# Fitting a minibinder to a GH16 domain-containing protein

A tyrosine on one strand of the target, a GH16 domain-containing protein, meets side chains from three strands of a 93-residue minibinder. Elsewhere in the site, tryptophans and acidic residues surround the binder's N-terminus. All the structures and binding effects described here are computed, and none has been measured.

Target sequence: MTADSSKSTPITYSPAATGATWSALGKSLVWAEEFDAPIEWGAKWVGDRTSAYRYANHNPDDNKLDWLDPGCVTVSGGVATFTATPAAHTLESGLQAWRTGLLTTEYTAEGFQVRTGDCAEIRLRLPSGNGAWPALWTWKDGGNEVDTFEYHPDNPHLLELSNHVNDACTYYTDAHAVVPGRWVTIASHYGEHCVDWYVDGRRVFRDGTGVGGDWSAYLILNLSLCAGAYHPAPSAPGPVTFAVGHLRVYR

Starting binder: MRPVGVKILEEFTITDKNGDKYEVYVILKIAPSKKEDKLIAELHIFLKSEEGFTEKVNLPESGSFELDASEEEIIEKMREKSKILIEKLKKLL

Here is the predicted structure of the unmutated complex.
Amino acid sequence: MTADSSKSTPITYSPAATGATWSALGKSLVWAEEFDAPIEWGAKWVGDRTSAYRYANHNPDDNKLDWLDPGCVTVSGGVATFTATPAAHTLESGLQAWRTGLLTTEYTAEGFQVRTGDCAEIRLRLPSGNGAWPALWTWKDGGNEVDTFEYHPDNPHLLELSNHVNDACTYYTDAHAVVPGRWVTIASHYGEHCVDWYVDGRRVFRDGTGVGGDWSAYLILNLSLCAGAYHPAPSAPGPVTFAVGHLRVYR
Amino acid sequence: MRPVGVKILEEFTITDKNGDKYEVYVILKIAPSKKEDKLIAELHIFLKSEEGFTEKVNLPESGSFELDASEEEIIEKMREKSKILIEKLKKLL
């Protein structure tokens, strides 16, 4: 019947009341992934490749151990769990790959893209295991990258927030809101003249550059594994896990 | 997503002349240089208001440095630079 979709202790979803922020700015929900039904592979999400990785399903050049496998993303109780474990593959670097999960809207029948003016909101539980490198980001045609967040547990209270359209980045610390193993809501507004980032409904940073008036990109939500440069690598046998409660886009 | 090192070098609270409190933190970013066997070190200084809004501070002595040194030597050197920058920041606030 339904396979055991959770390799770890079930993660209880801890919702937050954050939707009022976007309504107050005149935005309406236009796309959502609530993770309350099986993942719609092919229609809504692809999980076996991304154009952002040199080899589509793995990317050894970027300090990553990732070997993408859709089976590494499972849904239970309104939560998507990304689970990474050692894989039976040797990367071009000579290091052992780790099977892990990625969700992209590229290559899908829906083909959903965020665009200038959109707000993307994610509710997630930060990982605590060494080597975890979760992210929500955008990608199209070799660029158009904005990172709503990146996180490494060895910097336990720090989010990395980046707009690569104009090479802007910041490093947000918050010992209260950003804590390993706790739920947090992170959002970015892809403004023409500024990107704004929000943590638990509060604007925490605004760049001075934005994405321009005609920007669009596919969403990527994934758990990367660090190969060990600058941040610790994962320890076998794992698992390393990352949990997401929802991803919503307001326009 | 690019492979870069990030370390917090300094983290403290400061009160400006008007009595407003800020959390200050200095970030060292380490990345490989295009030049062989060198590293790029960047110092980033942030002020965080009590409301949580973060602003990047631009001081003349902050910025990007290309160094032919070990990661440990870069960290130690950049801690020294960060202390100097913090003293300048305190005088400006």

That tyrosine is the target's Tyr171. Each candidate makes a few substitutions in the running best, which at first is the starting binder.

## Ile27Phe + Glu51Trp + Gly52Gln

Binder Ile27 rests against target Tyr171, the backbone of Glu51 hydrogen-bonds to target Arg202, and Gly52 makes only glancing contact. How do these substitutions change binding?

They sharply erode predicted binding. Phe27 reaches target Leu158 as well as Tyr171, but Trp51 has no lasting contact, and binder Tyr25 shifts away from Tyr171. Three larger side chains may disturb the fit, though none can be blamed alone.

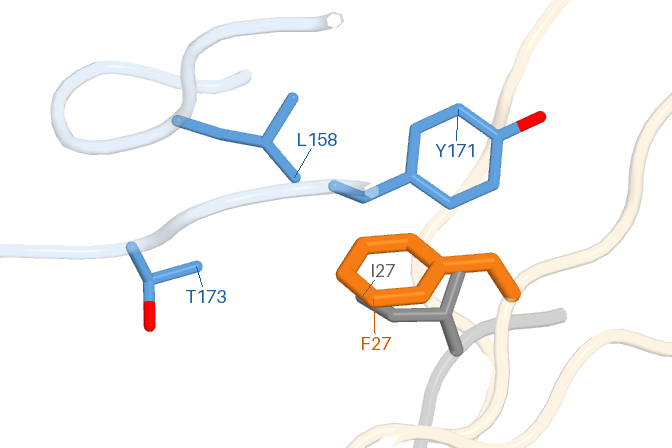
Ile27Phe near target Leu158, Tyr171 and Thr173, with the old side chain gray, the new one orange and target residues blue. Only one of the repeated predictions is pictured each time, with dashes for its possible hydrogen bonds; the discussion ignores those that don't recur across predictions.

## Ile30Leu + Phe53Leu

Binder Ile30 touches target Tyr230, while Phe53 lies along the target from Arg203 to Arg206. If your budget covers only improvements, does this pair qualify?

It doesn't; predicted binding goes down. Leu30 keeps its contact, but Leu53 only brushes target Arg203 and Val204. The likely cost is the broad surface that the phenyl ring covers.

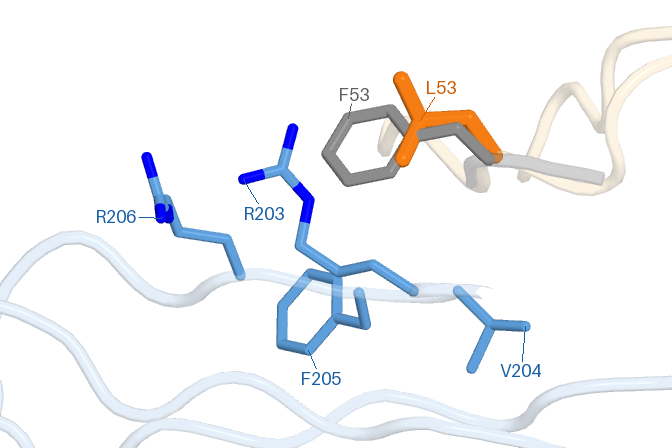
Phe53Leu beside target Arg203, Val204, Phe205 and Arg206.

## Val4Lys + Ile27Val

Binder Val4 sits in a loop and hydrogen-bonds through its backbone to target His231; Ile27 leans on target Tyr171. Would these substitutions hurt the binder's grip?

No, they are predicted to improve it, and this candidate becomes the running best. Lys4 keeps the backbone bond and adds salt bridges to target Glu150 and Glu160, while Val27 still reaches Tyr171. Binder Met1 also gains a backbone bond to target Lys64. Placing a positive charge beside two carboxylates plausibly helps, although the substitutions are not tested separately.

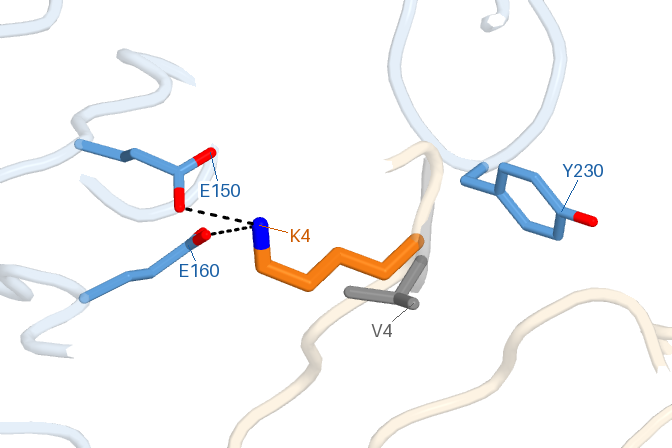
Val4Lys with target Glu150, Glu160 and Tyr230.

## Met1Arg + Phe46His + Phe53Leu

Binder Met1 nestles among target Lys64, Trp133, Ala135, Trp137 and Glu150. Phe46 covers target Thr170 and Tyr171, and Phe53 spans target Arg203 to Arg206. Is this a stronger or a weaker candidate?

Much weaker, the prediction suggests. Arg1 makes new hydrogen bonds and a salt bridge to Glu150, but brings its charge close to the positive Lys64. His46 adds a bond to Thr170, and Leu53 holds only target Val204. The added polar bonds may not repay the repulsion, the cost of shedding water and the lost packing.

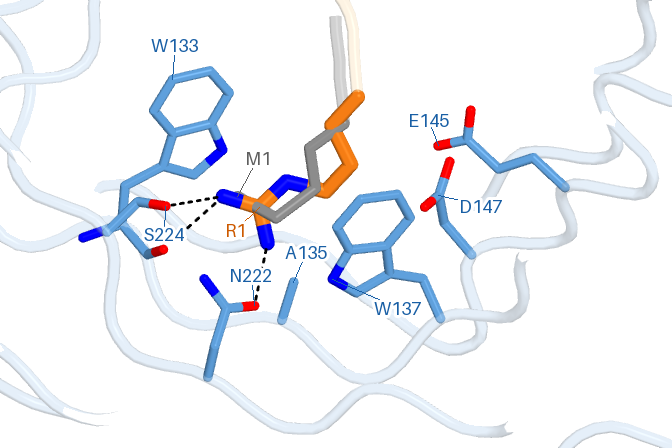
Met1Arg among target Trp133, Trp137, Glu145, Asp147, Asn222 and Ser224.

## Ile8Asn + Leu39Phe

On the binder's first strand, Ile8 meets target Leu158; on its third, Leu39 grazes target Tyr230. What does this pair do to binding?

Modelled binding falls steeply. Asn8 makes a backbone hydrogen bond to target Asn155 but leaves Leu158. Phe39 remains peripheral, and binder Pro32 slips off Tyr230. A polar amide is probably a poor partner for the target's leucine.

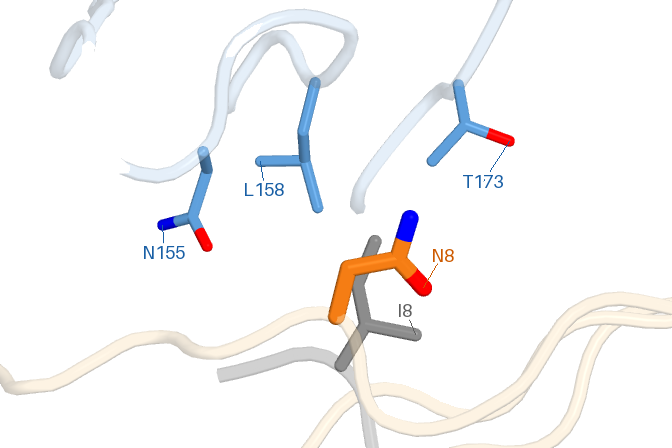
Ile8Asn near target Asn155, Leu158 and Thr173.

## Glu23Pro + Lys29Arg + Phe46Arg

Binder Glu23 has no persistent partner, Lys29 lies against target Tyr171, and Phe46 covers both that tyrosine and target Thr170. Does this candidate earn a place on a shortlist of improvements?

It doesn't; predicted binding drops a long way. Arg29 hydrogen-bonds to Tyr171, but Arg46 hardly engages the target. Losing the aromatic cover may be costly, and proline, which lacks a backbone amide hydrogen, could also distort the binder's second strand.

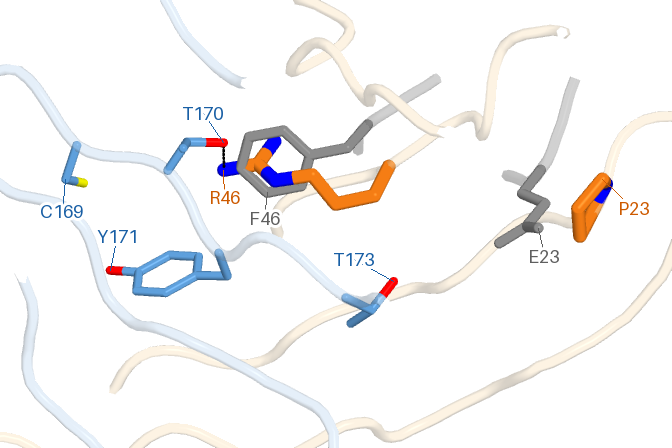
Phe46Arg and Glu23Pro with target Cys169, Thr170, Tyr171 and Thr173.

## Tyr25His + Leu39Ala

Binder Tyr25 hydrogen-bonds to the backbone of target Tyr171 and presses against Tyr171 and Thr173. Leu39 only skims target Tyr230. Would smaller side chains here loosen the grip?

No, binding is expected to hold about steady, and the running best is unchanged. His25 trades the tyrosine's contacts for a hydrogen bond to Thr173, while Ala39 has no regular partner. Tyr25's hold on Tyr171 therefore seems replaceable.

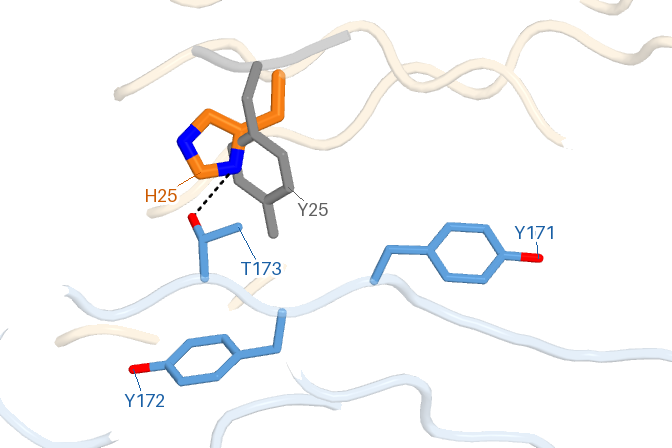
Tyr25His beside target Tyr171, Tyr172 and Thr173.

## Met1His + Lys4Phe + Gly52Ala

Binder Met1 occupies the target's tryptophan-lined pocket, Lys4 pairs with target Glu150 and Glu160, and Gly52 hovers near target Tyr172. Does the candidate come out stronger or weaker?

Far weaker, as computed. His1 loses target Lys64, Trp133 and Ala135. Phe4 finds target Tyr230 but gives up the salt bridges and the bond to target His231, while Ala52 settles against Tyr172. The losses around the N-terminus probably outweigh the new packing.

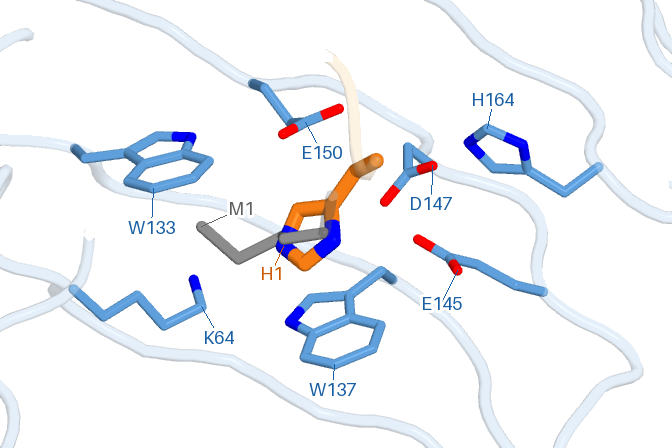
Met1His among target Lys64, Trp133, Trp137, Glu145 and Glu150.

## His44Glu + Phe46Tyr

Both binder residues face target Tyr171 from the third strand, and Phe46 also touches target Thr170. With funds only for better binders, would you order this one?

You wouldn't; predicted binding declines. Tyr46 keeps the phenylalanine's contacts, whereas Glu44 scarcely reaches Tyr171, and binder Val6 loses touch with target Glu160. A carboxylate likely suits the tyrosine less well than a ring does, though the hydroxyl of Tyr46 could also matter.

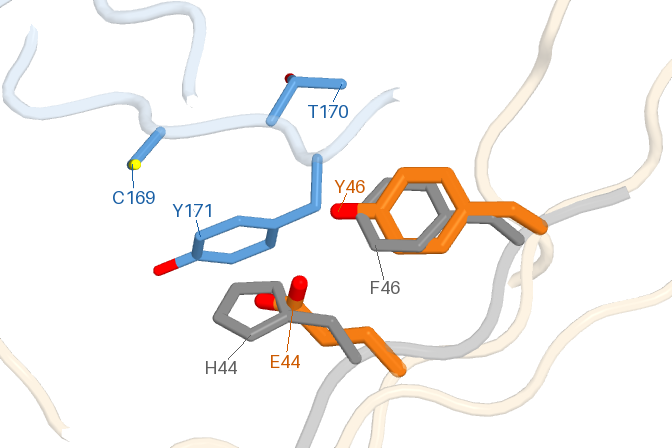
Phe46Tyr and His44Glu near target Cys169, Thr170 and Tyr171.

## Arg2Gln + Phe53Met

Binder Arg2 lightly brushes target Trp133, and Phe53 lies across target Arg203 to Arg206. How does binding respond to these substitutions?

It is predicted to weaken. Met53 touches the same residues as the ring, and Gln2 stays marginal. Binder Glu51 loses its bond to target Arg202, while binder Thr54 gains contact with target Phe205. These small shifts do not clearly explain the result.

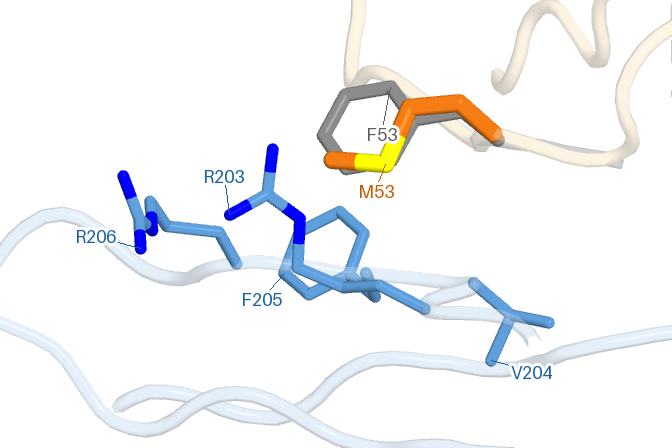
Phe53Met along target Arg203, Val204, Phe205 and Arg206.

## Val27Gly + Lys48Arg

Binder Val27 abuts target Tyr171. Lys48 runs along target Tyr172 and hydrogen-bonds to the backbone of target Thr173. Would this pair hurt the grip?

Yes, predicted binding weakens greatly. No reliable bound arrangement emerges, so the new contacts cannot be described. One possibility is that glycine both removes packing against Tyr171 and loosens the binder's sheet, but the arginine cannot be ruled out.

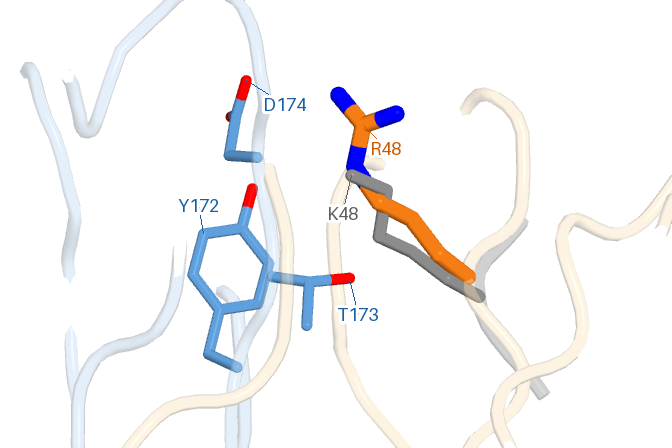
Lys48Arg, laid onto the running best's pose, near target Tyr172, Thr173 and Asp174.

## Gly5Phe + His44Phe + Thr54Ile

Binder Gly5 just reaches target Tyr230 and His231, His44 rests on target Tyr171, and Thr54 pairs backbone to backbone with target Val204. Should we expect a stronger or a weaker binder?

Stronger, by prediction, and all three substitutions join the running best. Phe5 meets Tyr230, and Phe44 stays on Tyr171. Ile54 keeps the backbone pairing while adding contact with target Thr170, Tyr172 and Phe205, and binder Lys56 bonds to the backbone of target Cys169. Covering aromatic surface with nonpolar side chains probably explains the joint gain, despite some lost packing at binder Val6 and Ile30.

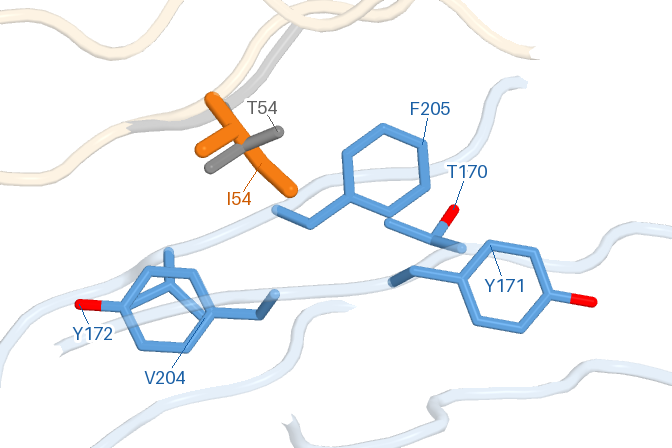
Thr54Ile with target Thr170, Tyr171, Tyr172, Val204 and Phe205.

## Val6Ile + Lys29Gln

Binder Val6 touches target Tyr171 and bonds through its backbone to target Asn155. Lys29 now only skirts target Cys169 and Tyr171. If only gains are worth paying for, does this pair qualify?

It qualifies; predicted binding goes up, making this the running best. Ile6 keeps valine's contacts and extends to target Glu160 and His231. Gln29 hydrogen-bonds to Tyr171, and binder Lys4 now lies against Cys169 and Tyr171. Together, the longer branched chain and the neutral amide seem to tighten the fit around the tyrosine.

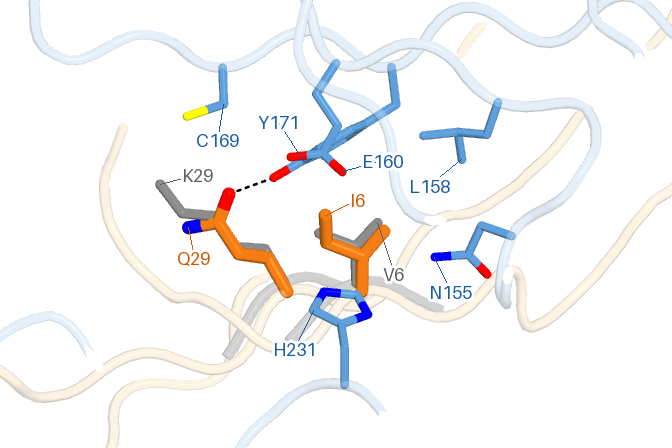
Val6Ile and Lys29Gln among target Asn155, Glu160, Cys169, Tyr171 and His231.

## Met1Ile + Phe44Arg

Binder Met1 sits against target Trp133, Trp137 and their neighbours, and Phe44 against target Tyr171. Is the resulting candidate stronger or weaker?

It is predicted to be much weaker. Ile1 retains all of methionine's partners. Arg44 still touches Tyr171 and bonds to the backbone of target Cys169, but binder Lys4 loses its packing against both, and Ile6 leaves target His231. Arginine may crowd or repel that lysine, although a poorer fit of the branched Ile1 is also possible.

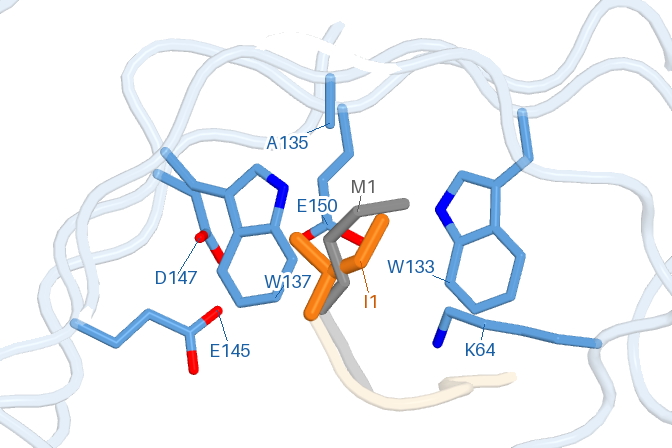
Met1Ile among target Lys64, Trp133, Ala135, Trp137 and Glu150.

## Pro3Gly + Glu51Asp

Binder Pro3 contacts target Asp62, Asn63, Trp133 and Tyr230, while the backbone of Glu51 bonds to target Arg202. What happens to binding when both loop residues change?

Predicted binding stays about the same, so the running best stands. Gly3 makes only faint contact, Asp51 keeps the backbone bond, and binder Lys4 loses its salt bridge to target Glu150. Apparently neither the proline's packing nor that particular bridge is essential here.

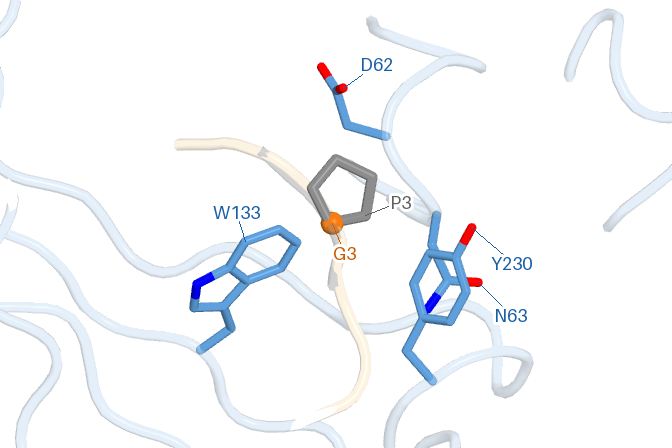
Pro3Gly near target Asp62, Asn63, Trp133 and Tyr230.

## Pro3Gly + Pro32Phe

Both binder prolines touch target Tyr230, with Pro3 also reaching target Asp62, Asn63 and Trp133. Does replacing them give a stronger or a weaker candidate?

Neither; it looks equivalent in the prediction and is not carried forward. Gly3 again sheds most of its contact, and Phe32 exchanges packing for a backbone hydrogen bond to Tyr230. This part of the interface appears tolerant.

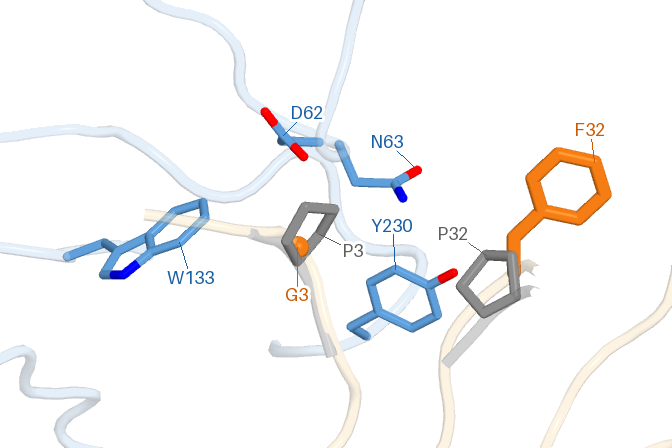
Pro3Gly and Pro32Phe with target Asp62, Asn63, Trp133 and Tyr230.

## Val4Lys + Gly5Phe + Val6Ile + Ile27Val + Lys29Gln + His44Phe + Thr54Ile

The best design overall carries these seven substitutions. It is predicted to bind far better than the starting binder, and its interface is modelled with confidence.

Final binder: MRPKFIKILEEFTITDKNGDKYEVYVVLQIAPSKKEDKLIAELFIFLKSEEGFIEKVNLPESGSFELDASEEEIIEKMREKSKILIEKLKKLL

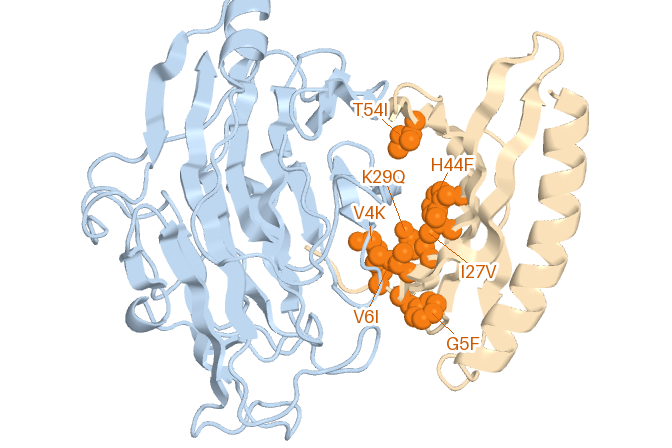
The whole final complex, with the target pale blue, the binder pale orange and side chains that differ from the start as orange spheres.

## What this target wants

Because substitutions always arrive in groups, preferences at single positions are inferences. At the binder's N-terminus, the predictions favor methionine at position 1 against target Trp133 and Trp137, and lysine at 4 beside target Glu150 and Glu160.

Around target Tyr171, they favor a mostly nonpolar collar of binder Ile6, Val27, Phe44 and Phe46, with a hydrogen bond from Gln29. Farther out, they favor Phe5 on target Tyr230, Ile8 on target Leu158, and Phe53 and Ile54 along the target strand that holds Val204, with the backbone pairing intact. Binder positions 3, 25 and 32 appear more forgiving.

The predictions argue against charged side chains at binder positions 44 and 46, a polar one at 8, glycine at 27, and replacing Met1 or Phe53. They also caution against judging by hydrogen bonds alone, since candidates that gain them while giving up nonpolar packing often fare worse.